The target was the transcriptional regulator MraZ from the PVC group.

Target sequence: MDGMEQGVFVGTYRHALDPKRRLTIPSEWRALMAETNRVYVIPGIEERCLYVYTAQEMTRRMQKVRDLSVADEKARTLLRQVASQASSAVWDSQGRIRINDALLEHAGIEAQVVLSGAFFRFEVWSPGEFDRVSRESAEGGLAEAARYAGF

Starting minibinder sequence: NIIQKLSLAIFLIIFEADDDDEDEVKKAKKKVLKFMEKMEKGGSDDDEEEGKELLKMLKKLYKKIKKKSANQ

Backbone model:
Amino acid sequence: MDGMEQGVFVGTYRHALDPKRRLTIPSEWRALMAETNRVYVIPGIEERCLYVYTAQEMTRRMQKVRDLSVADEKARTLLRQVASQASSAVWDSQGRIRINDALLEHAGIEAQVVLSGAFFRFEVWSPGEFDRVSRESAEGGLAEAARYAGF
Amino acid sequence: NIIQKLSLAIFLIIFEADDDDEDEVKKAKKKVLKFMEKMEKGGSDDDEEEGKELLKMLKKLYKKIKKKSANQ
């Protein structure tokens, strides 16, 4: 309900990292985060990419994590494991953030990034991985349709 | 390494899940926590394969949830 009424991250942006290896969050996306300049970066589990959550979205979704963890003391260990792999970053007055080298390496990012909107979060990809995954998804859908049509 | 991957997977599943998936997510969470507890007490080679299978299950669940979110 609340997430359906909030602004969402859509679109695709491509650019080079600057000499200090910072990426720029589009101004349209920064406007969605007017209360804070902090984001949280989490490595992807299926794809070699990074998921970026706003501070607001992180806070909202942490309620769900708490609700599913009530009376479960071992959930603290799980959260510790996740926190050790995540990072927070703040953007500067020009909208730039620096993501630590371990996360960039996870995503295979060297000099170029693709920022892809995913509604309640956005994703950071290397161009090669983004294009490969995007092409494979389109091909998979076509192959599935052909199988049902008897091809 | 496997513990970190499982923890991250279930965390993201909880983040993306809606109320319709609550029972499935709770079951998956229980399996991950039980496996993590077992590994803290001393794992074996059989536990490594169990962890990989659990991770496959979590990735399938995440894909299902992610598709549902994208259609909304």

All structures, and all judgments of whether binding rose, fell or held steady, were computed rather than measured.

## Variant 1: L12F+E37K

Built from the starting design, the first template, L12F+E37K was predicted to be the weaker binder. In helix 1, L12 had rested against target I45 and Y51, while E37 in helix 2 had formed a salt bridge with target K74. The variant could not be placed reliably on the target. Crowding by the phenyl ring and repulsion between lysines were both plausible causes.

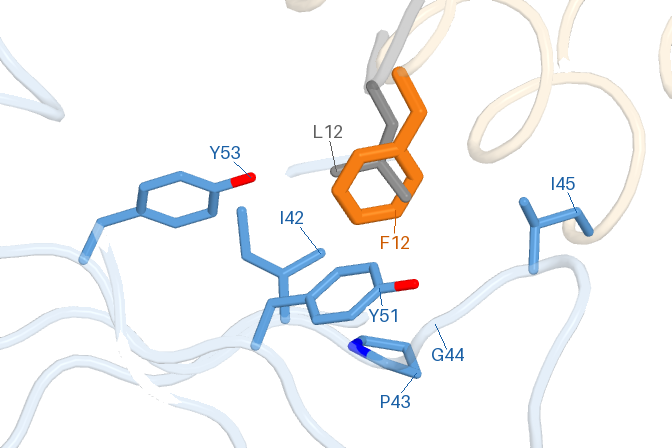
L12F near target I45 and Y51, with the old side chain gray, the new one orange and target residues blue. Here and below, any dashes link polar atoms that lie close in one sampled model; some don't hold up in repeat predictions, and the text doesn't count them.

## Variant 2: Q4G+A17M

Modelled binding moved upward after Q4G+A17M. Glycine gave up the packing of Q4 against target Q85 but kept the backbone hydrogen bond. In the loop after helix 1, methionine preserved a backbone hydrogen bond to target K64 and also reached target L68. That added nonpolar contact may have outweighed the hydrogen bonds lost at binder E16 and Y62. This variant became the template.

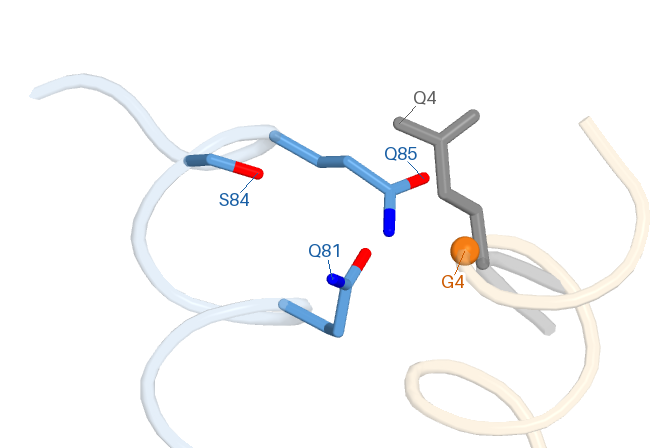
Q4G beside target Q81, S84 and Q85.

## Variant 3: F11L+L33K

F11L+L33K made for a worse binder in the prediction. From helix 1, F11 had spanned target M62, V65, L79 and V82, whereas leucine reached only V82. In helix 2, lysine lost the packing of L33 against target K74 and L78 and merely grazed D72. Both changes probably left hydrophobic surface uncovered, and the template was kept.

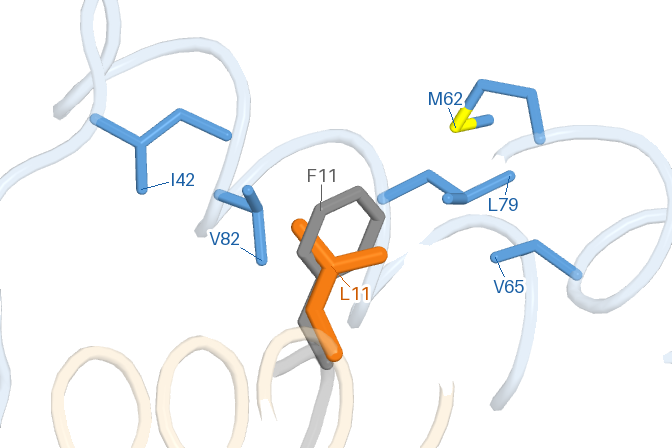
F11L among target M62, V65, L79 and V82.

## Variant 4: F15M+Y62F

Predicted binding was stronger after F15M+Y62F. Methionine in helix 1 still lay against target Y53, M58 and R61, though it no longer reached M62, K64 or V65. In helix 3, F62 kept target I45 and exchanged E46 for Y51. Binder F11 and L12 both gained contact with target I42, suggesting that the smaller side chains let helix 1 settle more closely. Both mutations entered the template.

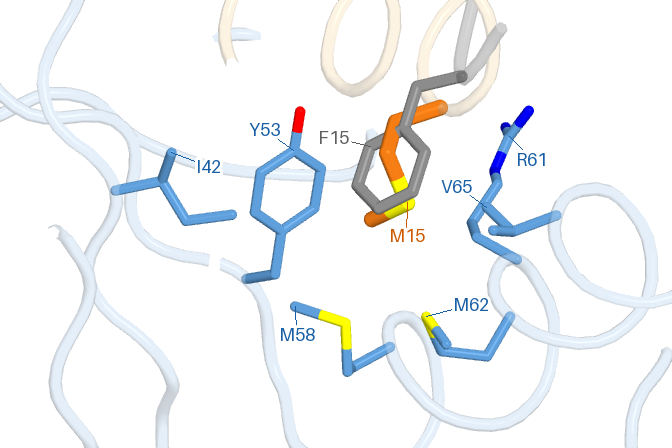
F15M near target Y53, M58 and R61.

## Variant 5: L8F+E40L

L8F+E40L severely compromised computed affinity and was discarded. L8, in helix 1, had fitted against target P43 and I45, while E40 in helix 2 had no lasting contact. No dependable complex emerged for the variant. An aromatic ring may have been too bulky for the leucine's site, although E40L could also have contributed.

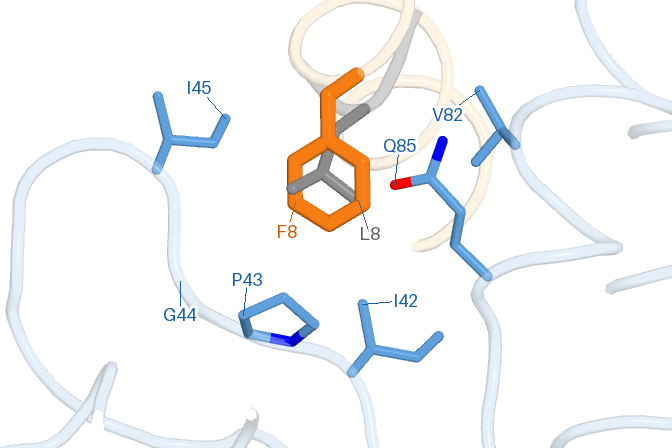
L8F near target P43, I45 and V82.

## Variant 6: I14E+L33N+E40D

I14E+L33N+E40D greatly weakened predicted binding. I14 had joined helix 1 to target K64, V65 and L68, and glutamate held none of them. N33 kept target K74 but lost L78, while position 40 remained uninvolved. Binder M17 and K26 also let go of target L68. Polar side chains appeared poorly suited to this largely hydrophobic surface, and the template stood.

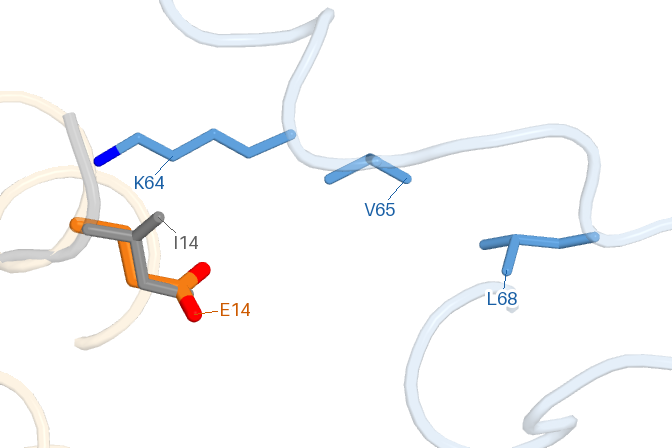
I14E facing target K64, V65 and L68.

## Variant 7: L33Y+K66V

The L33Y+K66V variant was modelled as neither stronger nor weaker than the template. Tyrosine retained target K74 and L78 and extended to D72. In helix 3, valine removed a positive charge near target R121 but also a hydrogen bond to target Y51. Gains and losses may have cancelled, and neither mutation was adopted.

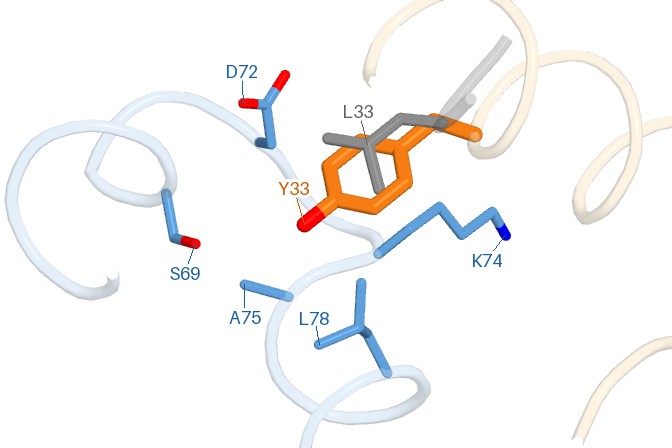
L33Y near target D72, K74 and L78.

## Variant 8: L8Y+K63M

In the model, binding moved downward after L8Y+K63M. Tyrosine kept the leucine's partners, hydrogen-bonded to the backbone of target P43 and reached V82 and Q85. However, binder I3, G4 and S7 lost their hold on target Q81 and Q85, as though the ring had displaced the start of helix 1. In helix 3, methionine could not maintain the salt bridge from K63 to target E46. The variant was set aside.

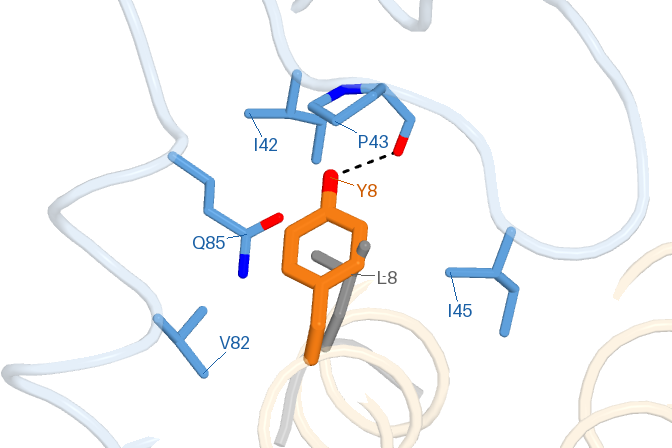
L8Y among target P43, I45, V82 and Q85.

## Variant 9: V25I+L33Q+K63H

V25I+L33Q+K63H yielded a poorer predicted binder and left the template unchanged. Position 25, in helix 2, only brushed target L68 with either side chain. Glutamine made marginal contact with target S69 and K74 and, like binder M36, lost L78. Histidine replaced the salt bridge to target E46 with a hydrogen bond. Either the reduced hydrophobic cover or the lost charge pair could have accounted for the decline.

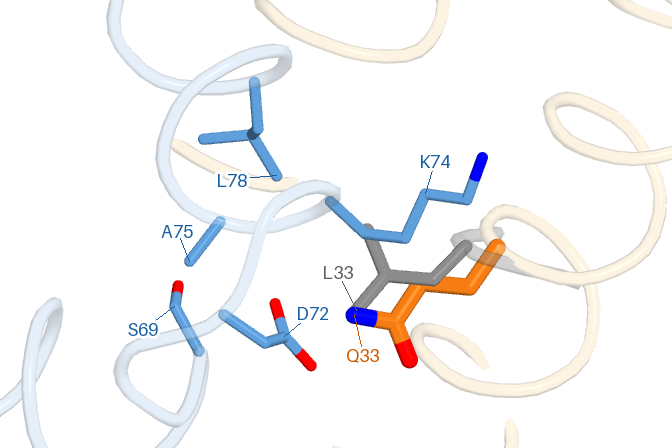
L33Q near target S69, K74 and L78.

## Variant 10: G4Q+K66V

Computed binding was about the same after G4Q+K66V, so the template was retained. The restored glutamine made the same backbone hydrogen bond to target Q85 as glycine, and valine again lost the hydrogen bond to target Y51. This result suggested that the gain in variant 2 owed more to A17M than to Q4G, although K66V clouded the comparison.

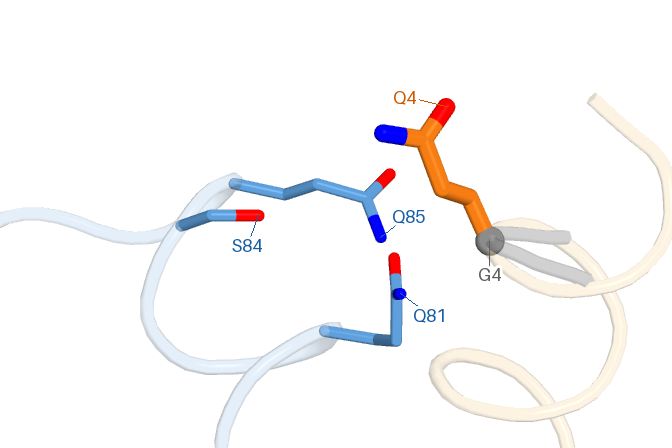
G4Q beside target Q81, S84 and Q85.

## Variant 11: M15L+K29L

M15L+K29L boosted predicted affinity. L15 reproduced the methionine's contacts with target Y53, M58 and R61. In helix 2, L29 stayed against target L68 but lacked the lysine's hydrogen bond to its backbone. No new contact explained the gain, though leucine's good helix propensity and its nonpolar match with target L68 may have helped. This variant became the template.

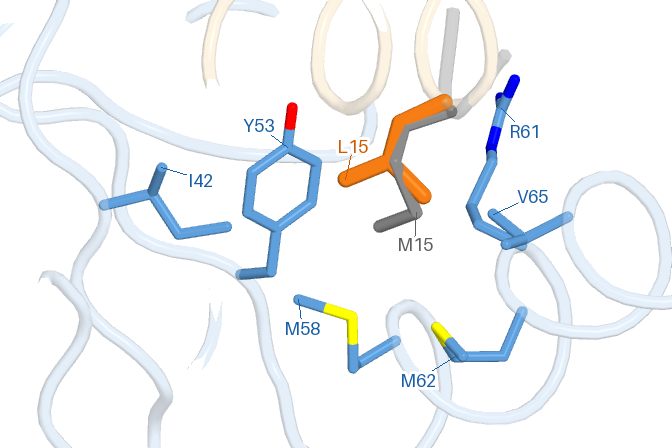
M15L near target Y53, M58 and R61.

## Variant 12: N1S+L33Y

N1S+L33Y had essentially no effect on modelled binding and was not carried forward. The binder's first residue only skimmed target Q81, before and after. L33 had touched just target K74 in this template, and tyrosine added packing against A75 and a hydrogen bond to S69. The ring was evidently accommodated, but its extra contacts brought no clear benefit.

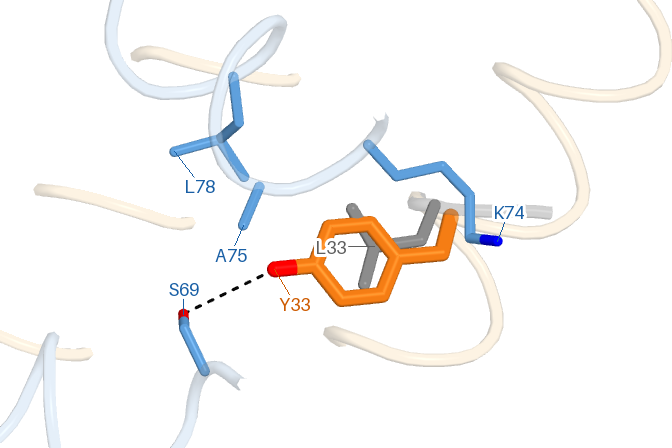
L33Y near target S69, K74 and A75.

## Variant 13: G4T+M36Q

The G4T+M36Q variant was computed to bind more weakly than the template, which was kept. Threonine leaned on target Q85 but lost the backbone hydrogen bond, and binder I3 and S7 no longer packed against target Q81. In helix 2, M36 had covered target T77 and L78, which glutamine only grazed. A polar amide was probably a poor substitute for methionine there.

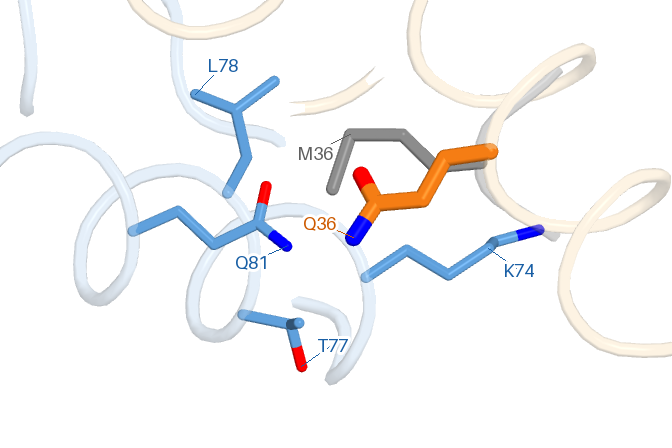
M36Q near target K74, T77, L78 and Q81.

## Variant 14: L12M+E37M

Predicted binding fell after L12M+E37M, and the variant was dropped. M12 kept target I42 and Y51 but traded I45 for Y53, and binder K59 also lost target I45. M37 lay against target K74 as the glutamate had, but offered no complementary charge. Weaker coverage of target I45 was one possible cause.

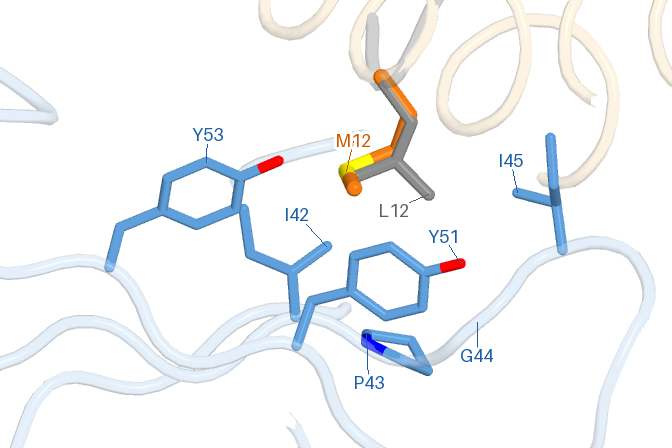
L12M among target I42, I45, Y51 and Y53.

## Variant 15: L12N+F62Y

L12N+F62Y produced a worse binder in the model and was not adopted. Asparagine retained target I45 but lost I42 and Y51, without forming a hydrogen bond in return. Y62 hydrogen-bonded to target Y51 instead of packing against it, and binder E16 lost its hydrogen bond to target Y53. In this setting, the polar groups apparently did not repay the nonpolar contact they replaced.

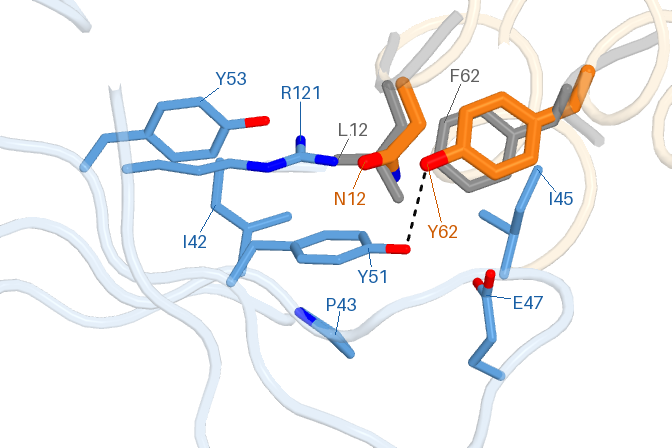
L12N+F62Y near target I42, I45, Y51 and Y53.

## Variant 16: L12N+L15Y+L33Y

Binding was predicted to be stronger after L12N+L15Y+L33Y. Y15 left target Y53 and M58, lay against E57, R61, F120 and R121, and hydrogen-bonded to the backbone of A118, F120 and R121. N12 now bonded to the backbone of target P43 and I45. Y33 bonded to target S69 and spread from K74 to D72, A75 and L78.

L33Y had appeared in two neutral variants and L12N in a weaker one, which pointed to L15Y or to the combination. Repacking around Y15 may have allowed asparagine to satisfy its amide group, as it had not in variant 15. All three mutations entered the template.

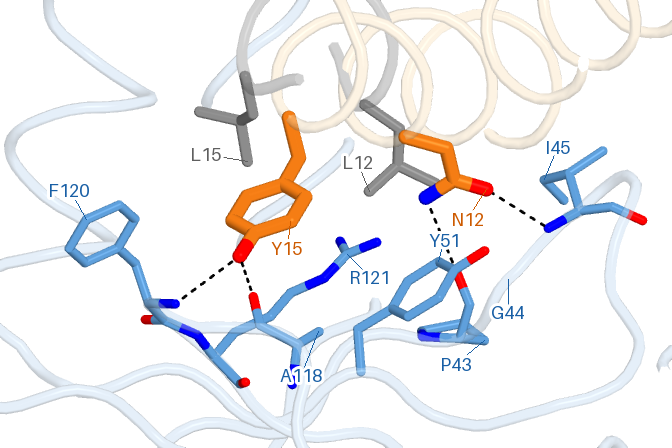
L15Y and L12N near target P43, I45, A118, F120 and R121.

## Variant 17: S7V+K26Y

S7V+K26Y sharply reduced predicted affinity and was rejected. S7 had sat against target L78 and Q81 from helix 1, and K26 against target L68 from helix 2. The variant had no trustworthy bound structure, so the cause remained uncertain. Branched valine may have crowded the serine's site, or the tyrosine ring may have disturbed packing around target L68.

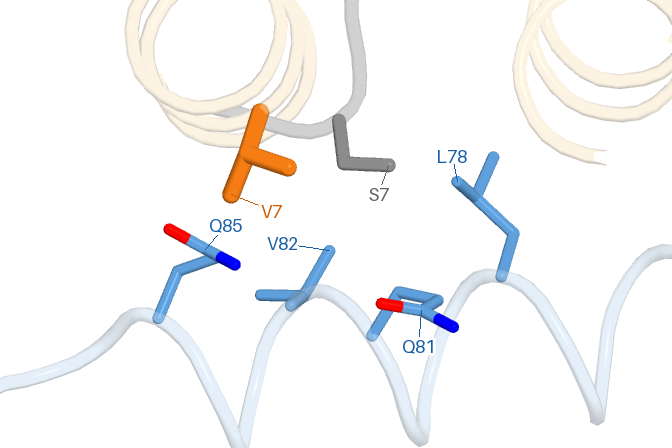
S7V near target L78, Q81 and V82.

## Variant 18: Y33V+F62Y

Y33V+F62Y greatly weakened computed binding and was not kept. Valine touched only target K74 and T77, losing the hydrogen bond to S69 and the packing against D72, A75 and L78. Y62 gained contact with target I45 and a hydrogen bond to E47, but binder G4, S7 and L8 each lost an interaction. Valine was probably too short for its site, although F62Y had also accompanied an earlier decline.

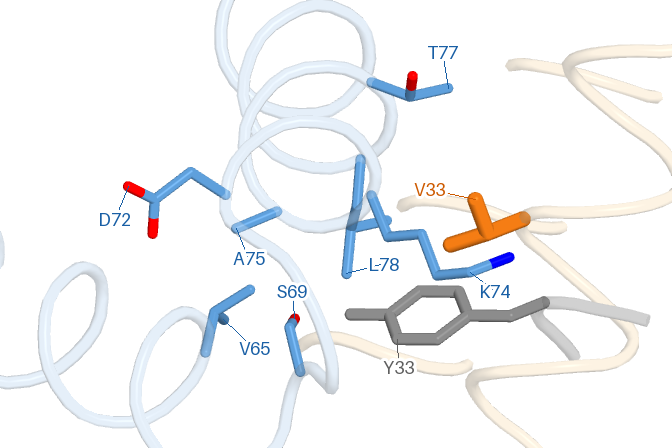
Y33V near target S69, K74, T77 and L78.

## The final design

Variant 16 was the best overall and was predicted to bind far better than the starting design, with a confidently modelled interface. Relative to the start, it carried Q4G+L12N+F15Y+A17M+K29L+L33Y+Y62F.

Final sequence: NIIGKLSLAIFNIIYEMDDDDEDEVKKALKKVYKFMEKMEKGGSDDDEEEGKELLKMLKKLFKKIKKKSANQ

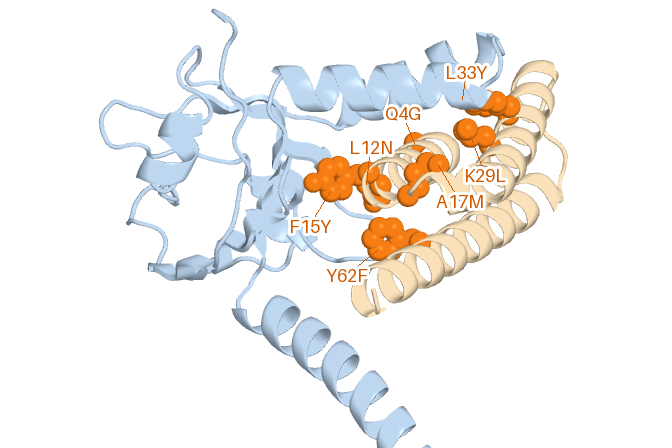
The final complex, with the target pale blue, the binder pale orange and side chains that differ from the start shown as orange spheres.

## What the predictions favored

Because mutations were always tested in groups, these preferences were inferences. The predictions favored a hydrophobic core on binder helix 1: leucine rather than an aromatic residue at position 8 against target P43 and I45, phenylalanine at 11 against target V65, L79 and V82, and isoleucine at 14 against target K64 and V65. Beside this core, they favored Y15 and N12 together, both hydrogen-bonded to the target backbone. Without Y15, every variant that replaced L12 fared worse.

Around target L68 and L78, the models favored nonpolar cover from binder M17, L29 and M36, with leucine or tyrosine at position 33. On helix 3, they favored phenylalanine at 62 and a lysine at 63 paired with target E46. Binder positions 1 and 66 appeared tolerant, as did glycine or glutamine at 4.

The changes to avoid, by these predictions, were added bulk at binder positions 7, 8 and 26, a smaller residue at 11, a charge at 14, glutamine at 36, and lysine, an amide or valine at 33.